# Shaping a minibinder for a Chloroflexota oxidoreductase

Our target was a deazaflavin-dependent oxidoreductase of the nitroreductase family, from Chloroflexota. The site was a largely helical patch of leucines and aromatic side chains, with charged and polar residues alongside.

The target sequence, possibly one domain of the protein: MEQKQPSPPRGLSKLFFRLPIWLYRLGLGGILGGRFLLINHIGRKSGQPRQAVVEVVRHDEASGTYIVCSGFGEEAQWFQNLMHTPDVTIQVGRRSLAVHAERLPAVAGGDEMVDYARRHPKSAAELAKFMGFTVDGSDADYRAVGETLPFVAFHSRG

The starting minibinder, 64 residues long: FDEYEEFKKQFKKLLEYLKKKGVVSKKDIKYALKRLERKYKKFLKEKGLKTAKSFELFLADLRQ

Computed backbone of the complex, before any changes:
């Protein structure tokens, strides 16, 4: 497995990567169902509210927990902000949920990535490629990817 | 070059990608684009603005 550093977006390209936020802001979160969620995170330096949209890796229906992955890795501002201020709200569909964000151990992240790749092979390949990984499609390669990327569990607080 | 029209074009590309993934329907795309247009026109009217020069202000307003 090989990784190349992705380039950060600029200008209108930055707006493109933030485009899913606008679905939620337009009141259209319902069309995304449980496939995505909006994170209301707190800027760790500014204290200001910020938003990010991420794909749901897994929803554990028994616990109500949502698992997500930081596709930009540990450098993602929303991830760093959650590690600083983990008690936040998320929006899934039209529902707002009070949650506690927990970073999963690398081994658990590997397990989640393998499971995600089995359920959504095209999406997993796109994620790996987007992050600069070269994977052969095996569980071993996806496990290595998942152990490299941060995974976050959103546990219900209410 | 119209910043709103470029945003709308890219917003549509996002929606088409989501449709390819089975997340949204063609009907959802049509509705989403109409809602974006209504919100933008309302914003322009309320601020007394005429053009895409106000696009950054539109995006800031949506954050509220």

At the outset, the binder's first helix laid F7, F11 and L14 against target L19, P20, W22, L23 and L26. A loop carried binder V23 to target L32, R35 and F36. The second helix ran past target L26, L28 and I31, and the third reached target W22 and R25.

A script chose the swaps, making each mutant from the best design so far, which I will call the working design. All structures and binding effects here were computed, and none should be taken as an experimental finding.

## 1. K21F and L59I

K21F with L59I, compared with the starting design, was predicted to preserve affinity. In the first helix, binder K21 had hydrogen-bonded to target S123, whereas phenylalanine rested against target K122, S123 and E126. In the third helix, isoleucine kept hold of target W22 but let go of target L15. Gains and losses may have cancelled, and the starting sequence remained the working design.

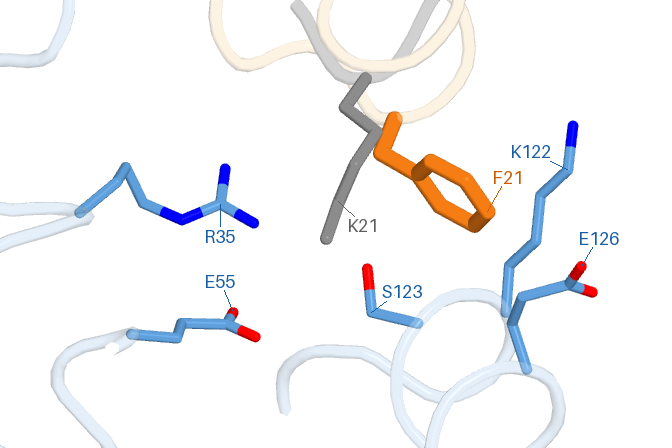
K21F beside target R35, E55, K122, S123 and E126, with the old side chain in gray, the new one in orange and target residues in blue. In every panel, a dashed line is a polar contact in that particular model; the description keeps to bonds found in a majority of the models.

## 2. D28Q

For D28Q, predicted binding moved in neither direction. Aspartate and glutamine both leaned on target I31 from the binder's second helix, which suggested that this contact had little need of a negative charge. The swap was not kept.

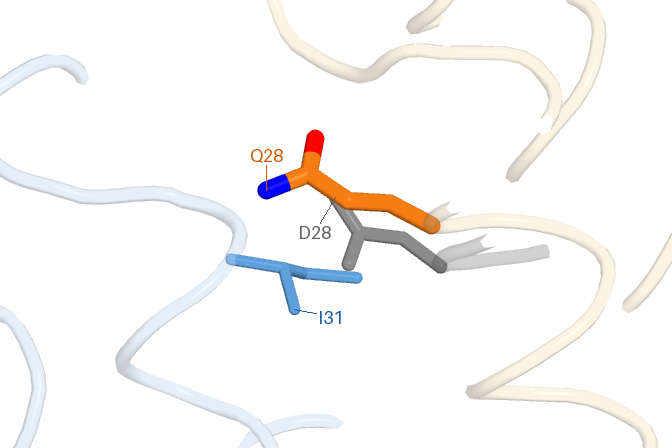
D28Q beside target I31.

## 3. K21R

After K21R, the modelled binder held the target more tightly than the working design did. Arginine kept the hydrogen bond to target S123 and added a salt bridge to target E55, although it also came near the positive charge of target R35. Its guanidinium group reaches farther than lysine's amine and can serve several partners, so the new attraction plausibly outweighed the repulsion. K21R was carried forward.

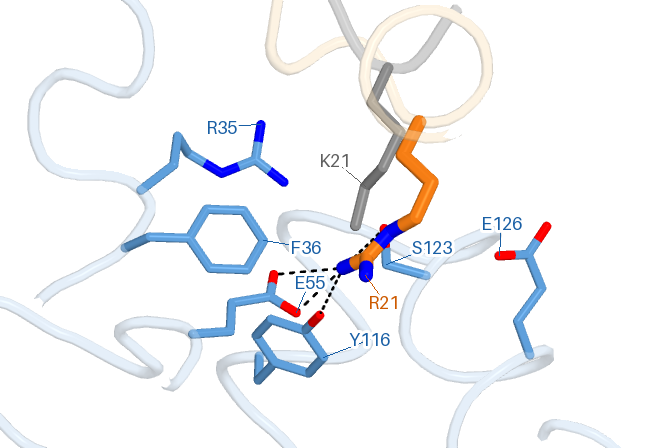
K21R among target R35, F36, E55, Y116, S123 and E126.

## 4. L15F and F58W

Given L15F and F58W, the expectation was diminished binding. Binder L15, in the first helix, had only grazed target L23 and I31, and phenylalanine settled against that leucine. In the third helix, F58 had brushed target L26, while tryptophan found no lasting partner.

Meanwhile, binder R21 lost its hydrogen bond to target S123, and binder A32 left target L28. The extra bulk may have disturbed the fit, though I cannot assign that to either swap. Both were dropped.

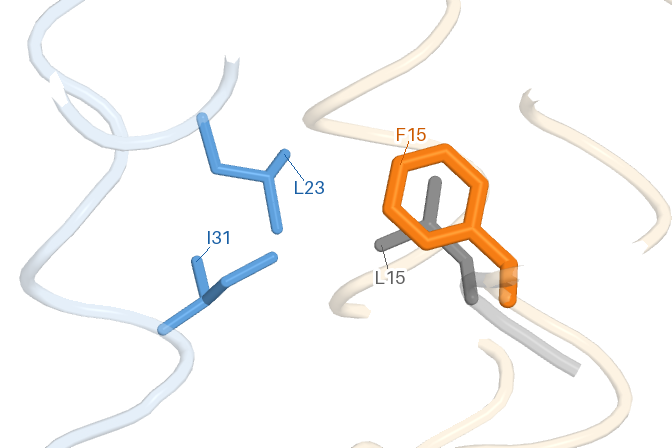
L15F beside target L23 and I31.

## 5. Y17K and R35W

Once Y17K and R35W were in the sequence, computed affinity was far lower. Binder Y17, in the first helix, had been in faint contact with target E126. Binder R35, in the second, had hydrogen-bonded to the backbone of target L26 and lain against target L28. The mutant could not be placed reliably on the target, so there were no new contacts to explain the result. The working design stood.

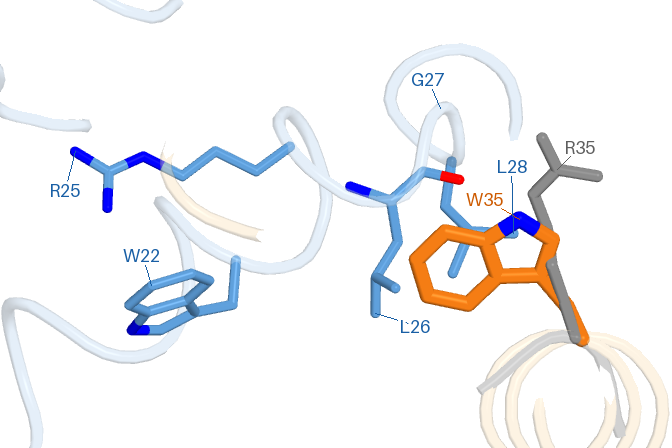
R35W, with the mutant overlaid on the earlier design's pose, near target W22, R25, L26, G27 and L28.

## 6. R35H and R63K

There was reason to expect that R35H with R63K made binding stronger. Histidine preserved both the hydrogen bond to the target L26 backbone and the contact with target L28. In the third helix, lysine stayed against the like-charged target R25, as arginine had, and also touched target W22. Binder F11 picked up target L28.

A compact, mostly neutral histidine may have suited these leucines, or the added tryptophan contact may have helped. The swaps entered the working design together, so neither earned the credit alone.

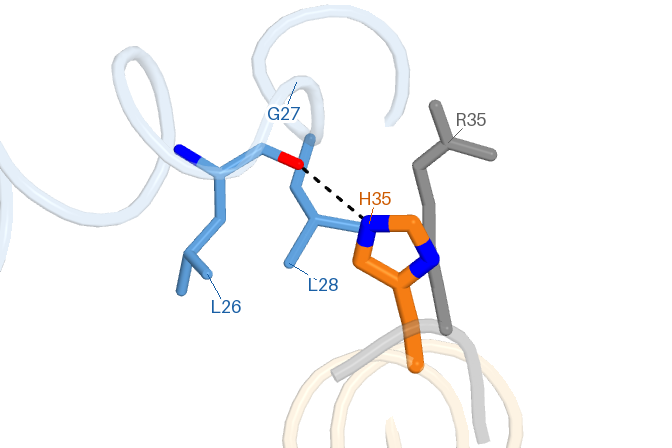
R35H beside target L26, G27 and L28.

## 7. E6G and F11Q

E6G with F11Q was predicted to reduce affinity sharply relative to the working design. Both lay in the first helix, where position 6 had no stable target contact before or after. Binder F11 had covered target L23, L26 and L28, but glutamine turned to target L19 and W22, hydrogen-bonding to the latter.

Binder H35 also lost its backbone hydrogen bond, and contacts around target W22 were rearranged. A polar amide probably served the leucine patch poorly, and glycine may have loosened the helix. Neither swap was kept.

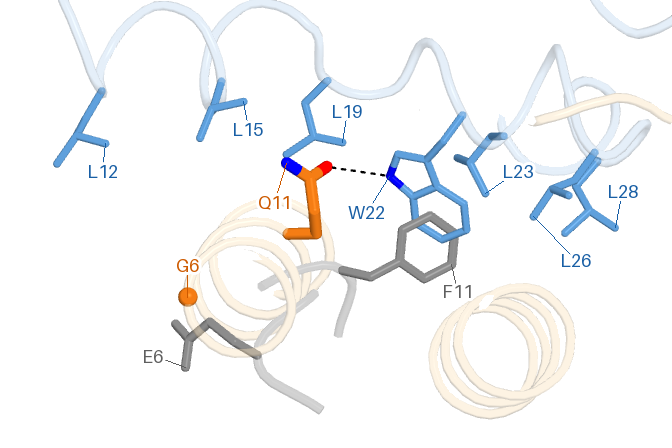
F11Q and E6G with target L12, L15, L19, W22, L23, L26 and L28.

## 8. F11L and L36F

For F11L with L36F, the direction of predicted binding was upward. Leucine at binder position 11 retained target L23 while giving up target L26 and L28. On the second helix, the new phenylalanine met target L26, just as the old leucine had.

The contacts alone did not explain the gain. In effect, an aromatic ring moved from one helix to the other, perhaps improving the fit while both positions stayed hydrophobic. This mutant became the working design.

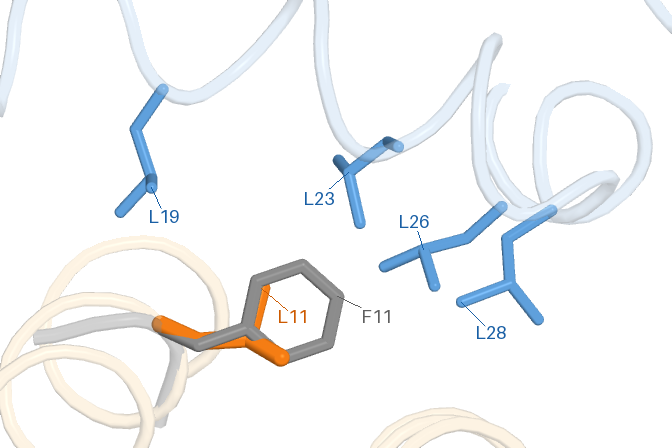
F11L beside target L19, L23, L26 and L28.

## 9. A32F

After A32F, the binder was predicted to hold on far more loosely than the working design. Alanine's methyl group, on the second helix, had sat directly against target L28. With phenylalanine, no trustworthy arrangement of the complex emerged. My inference is that the ring simply had no room, and since this swap came alone, the cost belonged to it. Alanine stayed.

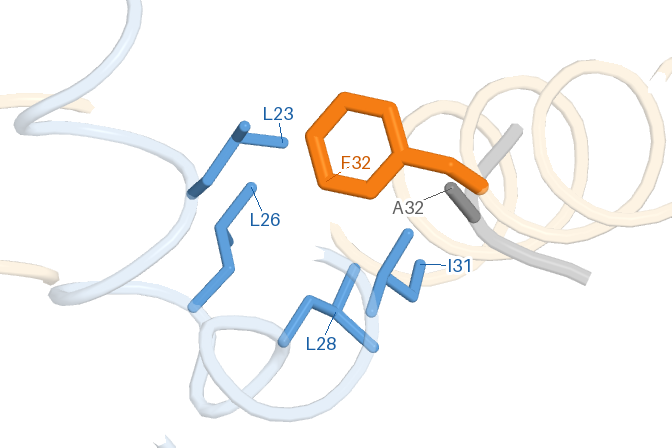
A32F with target L23, L26, L28 and I31.

## 10. R21L and H35K

Given R21L and H35K, weaker binding was expected. In the working design, binder R21 formed salt bridges with target E55 and E126 and a hydrogen bond with target S123. Leucine could offer none of these and merely touched target K122 and E126.

Lysine at binder position 35 kept target L28, but moved its hydrogen bond from the backbone of target L26 to that of G27 and approached the positive target R94. Either swap could have hurt, and both were discarded.

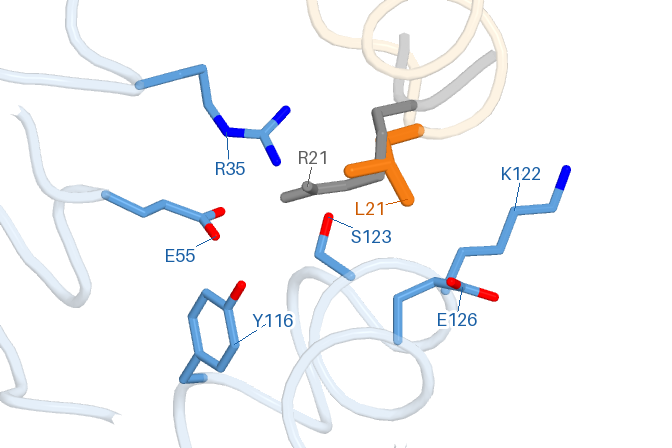
R21L among target R35, E55, Y116, K122, S123 and E126.

## 11. L11F and V23L

With L11F and V23L in place, predicted affinity was much lower. The restored binder F11 regained target L26. In the loop, leucine kept valine's contacts with target R35 and F36 but lost target L32. Binder L14, Y17 and A32 also gave up contacts.

Phenylalanine at position 11 had served in earlier working designs, which cast suspicion on the loop swap. However, those designs lacked binder F36, so crowding between the rings was also possible. The working design was unchanged.

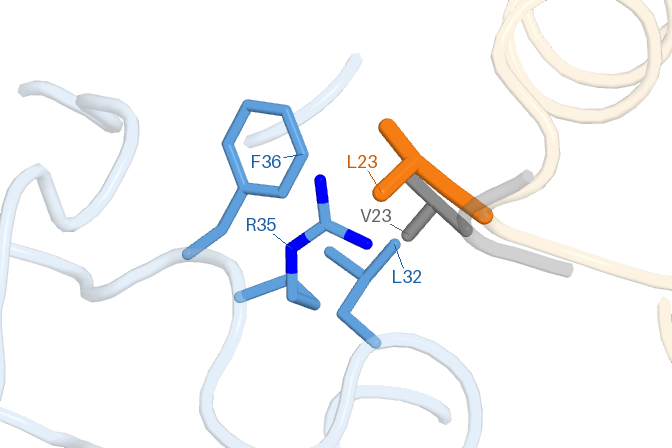
V23L beside target L32, R35 and F36.

## 12. D2N

The prediction gave reason to think that D2N made binding neither stronger nor weaker. This position lay in the binder's opening loop, where neither side chain engaged the target consistently. Binder Y17 lost its hydrogen bond to target E126 at no evident cost, suggesting that the bond counted for little. The swap was not adopted.

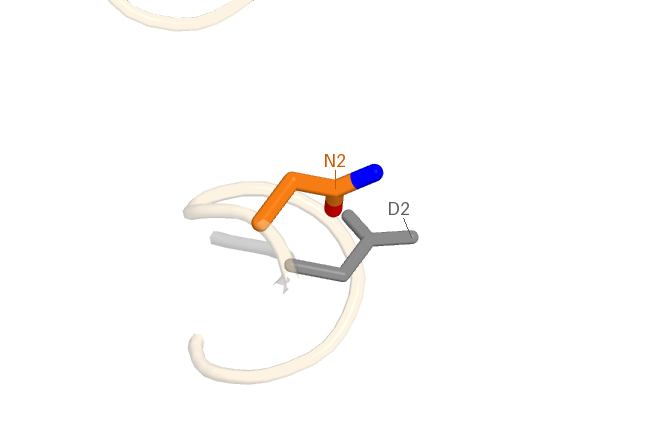
D2N, with no target residue near enough to draw.

## 13. K41E and A60N

K41E with A60N, set against the working design, was predicted to leave affinity about the same. These positions, in the second and third helices, made no persistent target contact in either form, which probably explained why even a charge reversal was tolerated. Neither swap went forward.

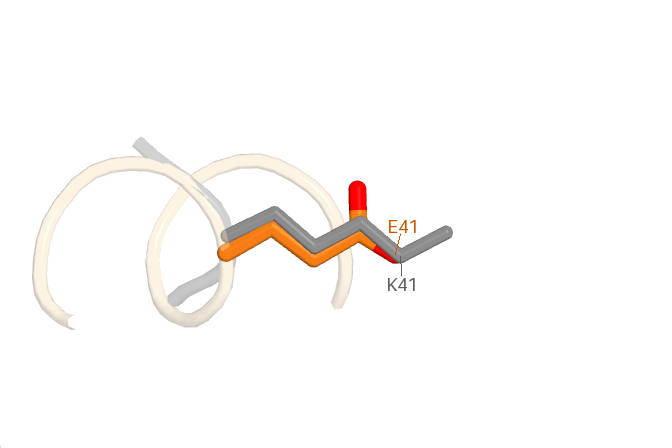
K41E, with no target residue within drawing distance.

## 14. D28E and L59N

For D28E with L59N, computed binding went steeply downward. Glutamate still touched target I31, asparagine still touched target W22, and binder L62 gained target R25, so the contacts offered no clear cause.

Earlier, position 28 had tolerated glutamine, and position 59 had tolerated isoleucine in a paired swap. I therefore suspect the polar asparagine, which replaced a greasy side chain against tryptophan, though it was never tested alone. The mutant was set aside.

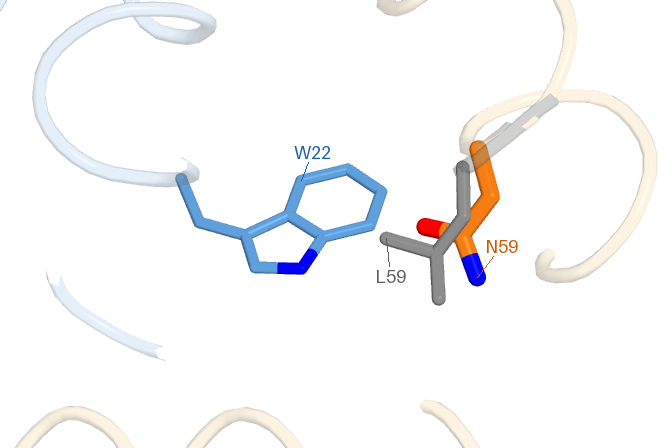
L59N beside target W22.

## 15. H35Y

After H35Y, the modelled grip on the target was looser than the working design's. Tyrosine maintained the contact with target L28 but lost histidine's hydrogen bond to the target L26 backbone, perhaps because its hydroxyl sat too far out. Binder Y17 also lost its bond to target E126, but that had happened harmlessly before, making the backbone bond the likelier cause. Histidine stayed.

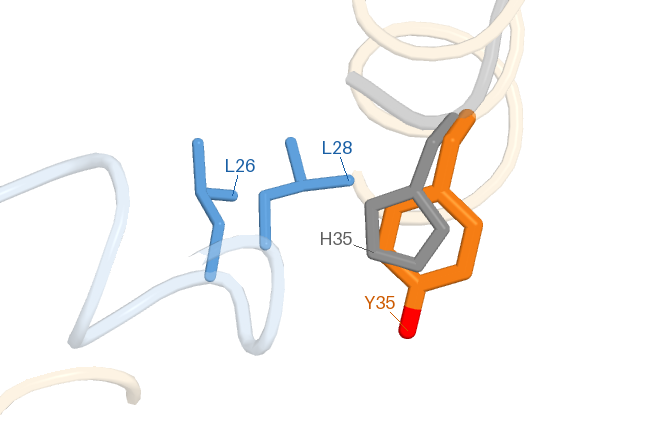
H35Y beside target L26 and L28.

## 16. Q10A

Given Q10A, binding was expected to be essentially unaltered. Trimming this first-helix glutamine left only a glancing contact with target L19. Binder L15 gained target L23, and binder Y17 again lost its hydrogen bond. The glutamine apparently contributed little that could not be made up elsewhere, and the working design remained as it was.

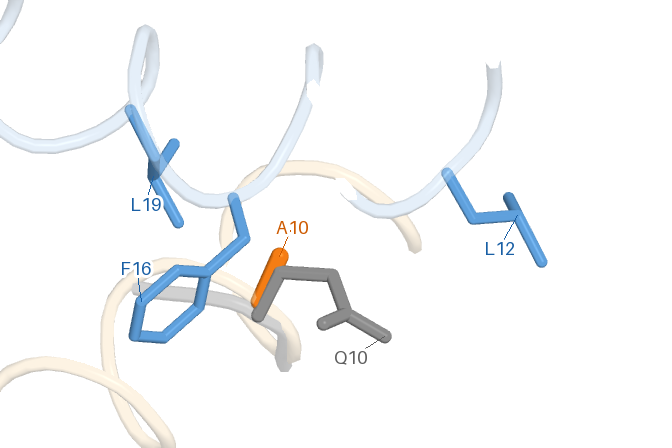
Q10A near target L12, F16 and L19.

## 17. V23I and F58I

Once V23I and F58I were introduced, predicted affinity was far lower. Isoleucine in the loop, like leucine before it, kept target R35 and F36 but lost target L32. At binder position 58, a marginal contact with target L26 gave way to packing against target W22.

The binder shifted on the target. Its D61 gained a hydrogen bond to target W22 and a salt bridge to target R25, while its F7 left target W22 and its L14 left target L23. The repeated loss of target L32 hinted that valine fitted the loop best, although neither loop swap was isolated. Both of these swaps were dropped.

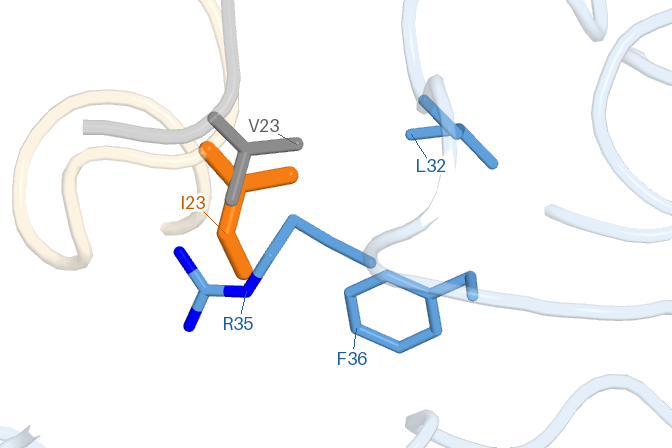
V23I beside target L32, R35 and F36.

## What this target wanted from a binder

The best design overall was mutant 8, which carried F11L, K21R, R35H, L36F and R63K. It was predicted to bind far better than the starting design, and its interface was modelled with confidence.

Its sequence: FDEYEEFKKQLKKLLEYLKKRGVVSKKDIKYALKHFERKYKKFLKEKGLKTAKSFELFLADLKQ

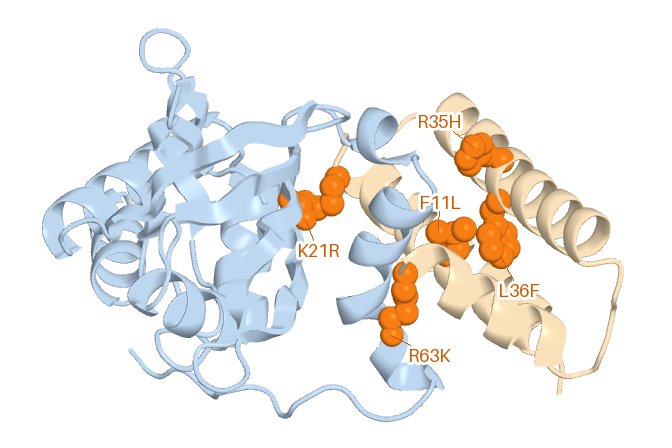
The whole final complex, with the target in pale blue, the binder in pale orange and side chains that differ from the start as orange spheres.

The predictions favored a hydrophobic face over the target's L19, W22, L23 and L26, supplied by binder F7, L11, L14, F36, L59 and L62. Size appeared to matter too, with a small alanine preferred at binder position 32 against target L28 and, less certainly, valine at position 23 against target L32.

Among polar contacts, they favored arginine at binder position 21, reaching target E55, S123 and E126, and a residue at position 35 able to hydrogen-bond to the target L26 backbone, as histidine did. Binder positions 2, 10, 41 and 60 tolerated the swaps tried, and position 28 accepted glutamine.

The clearest things to avoid were a bulky ring at binder position 32 and tyrosine at 35. On the weaker evidence of paired swaps, the predictions also disfavored polar residues at 11 and 59, larger side chains at 23, leucine at 21, and added bulk at 15 and 58.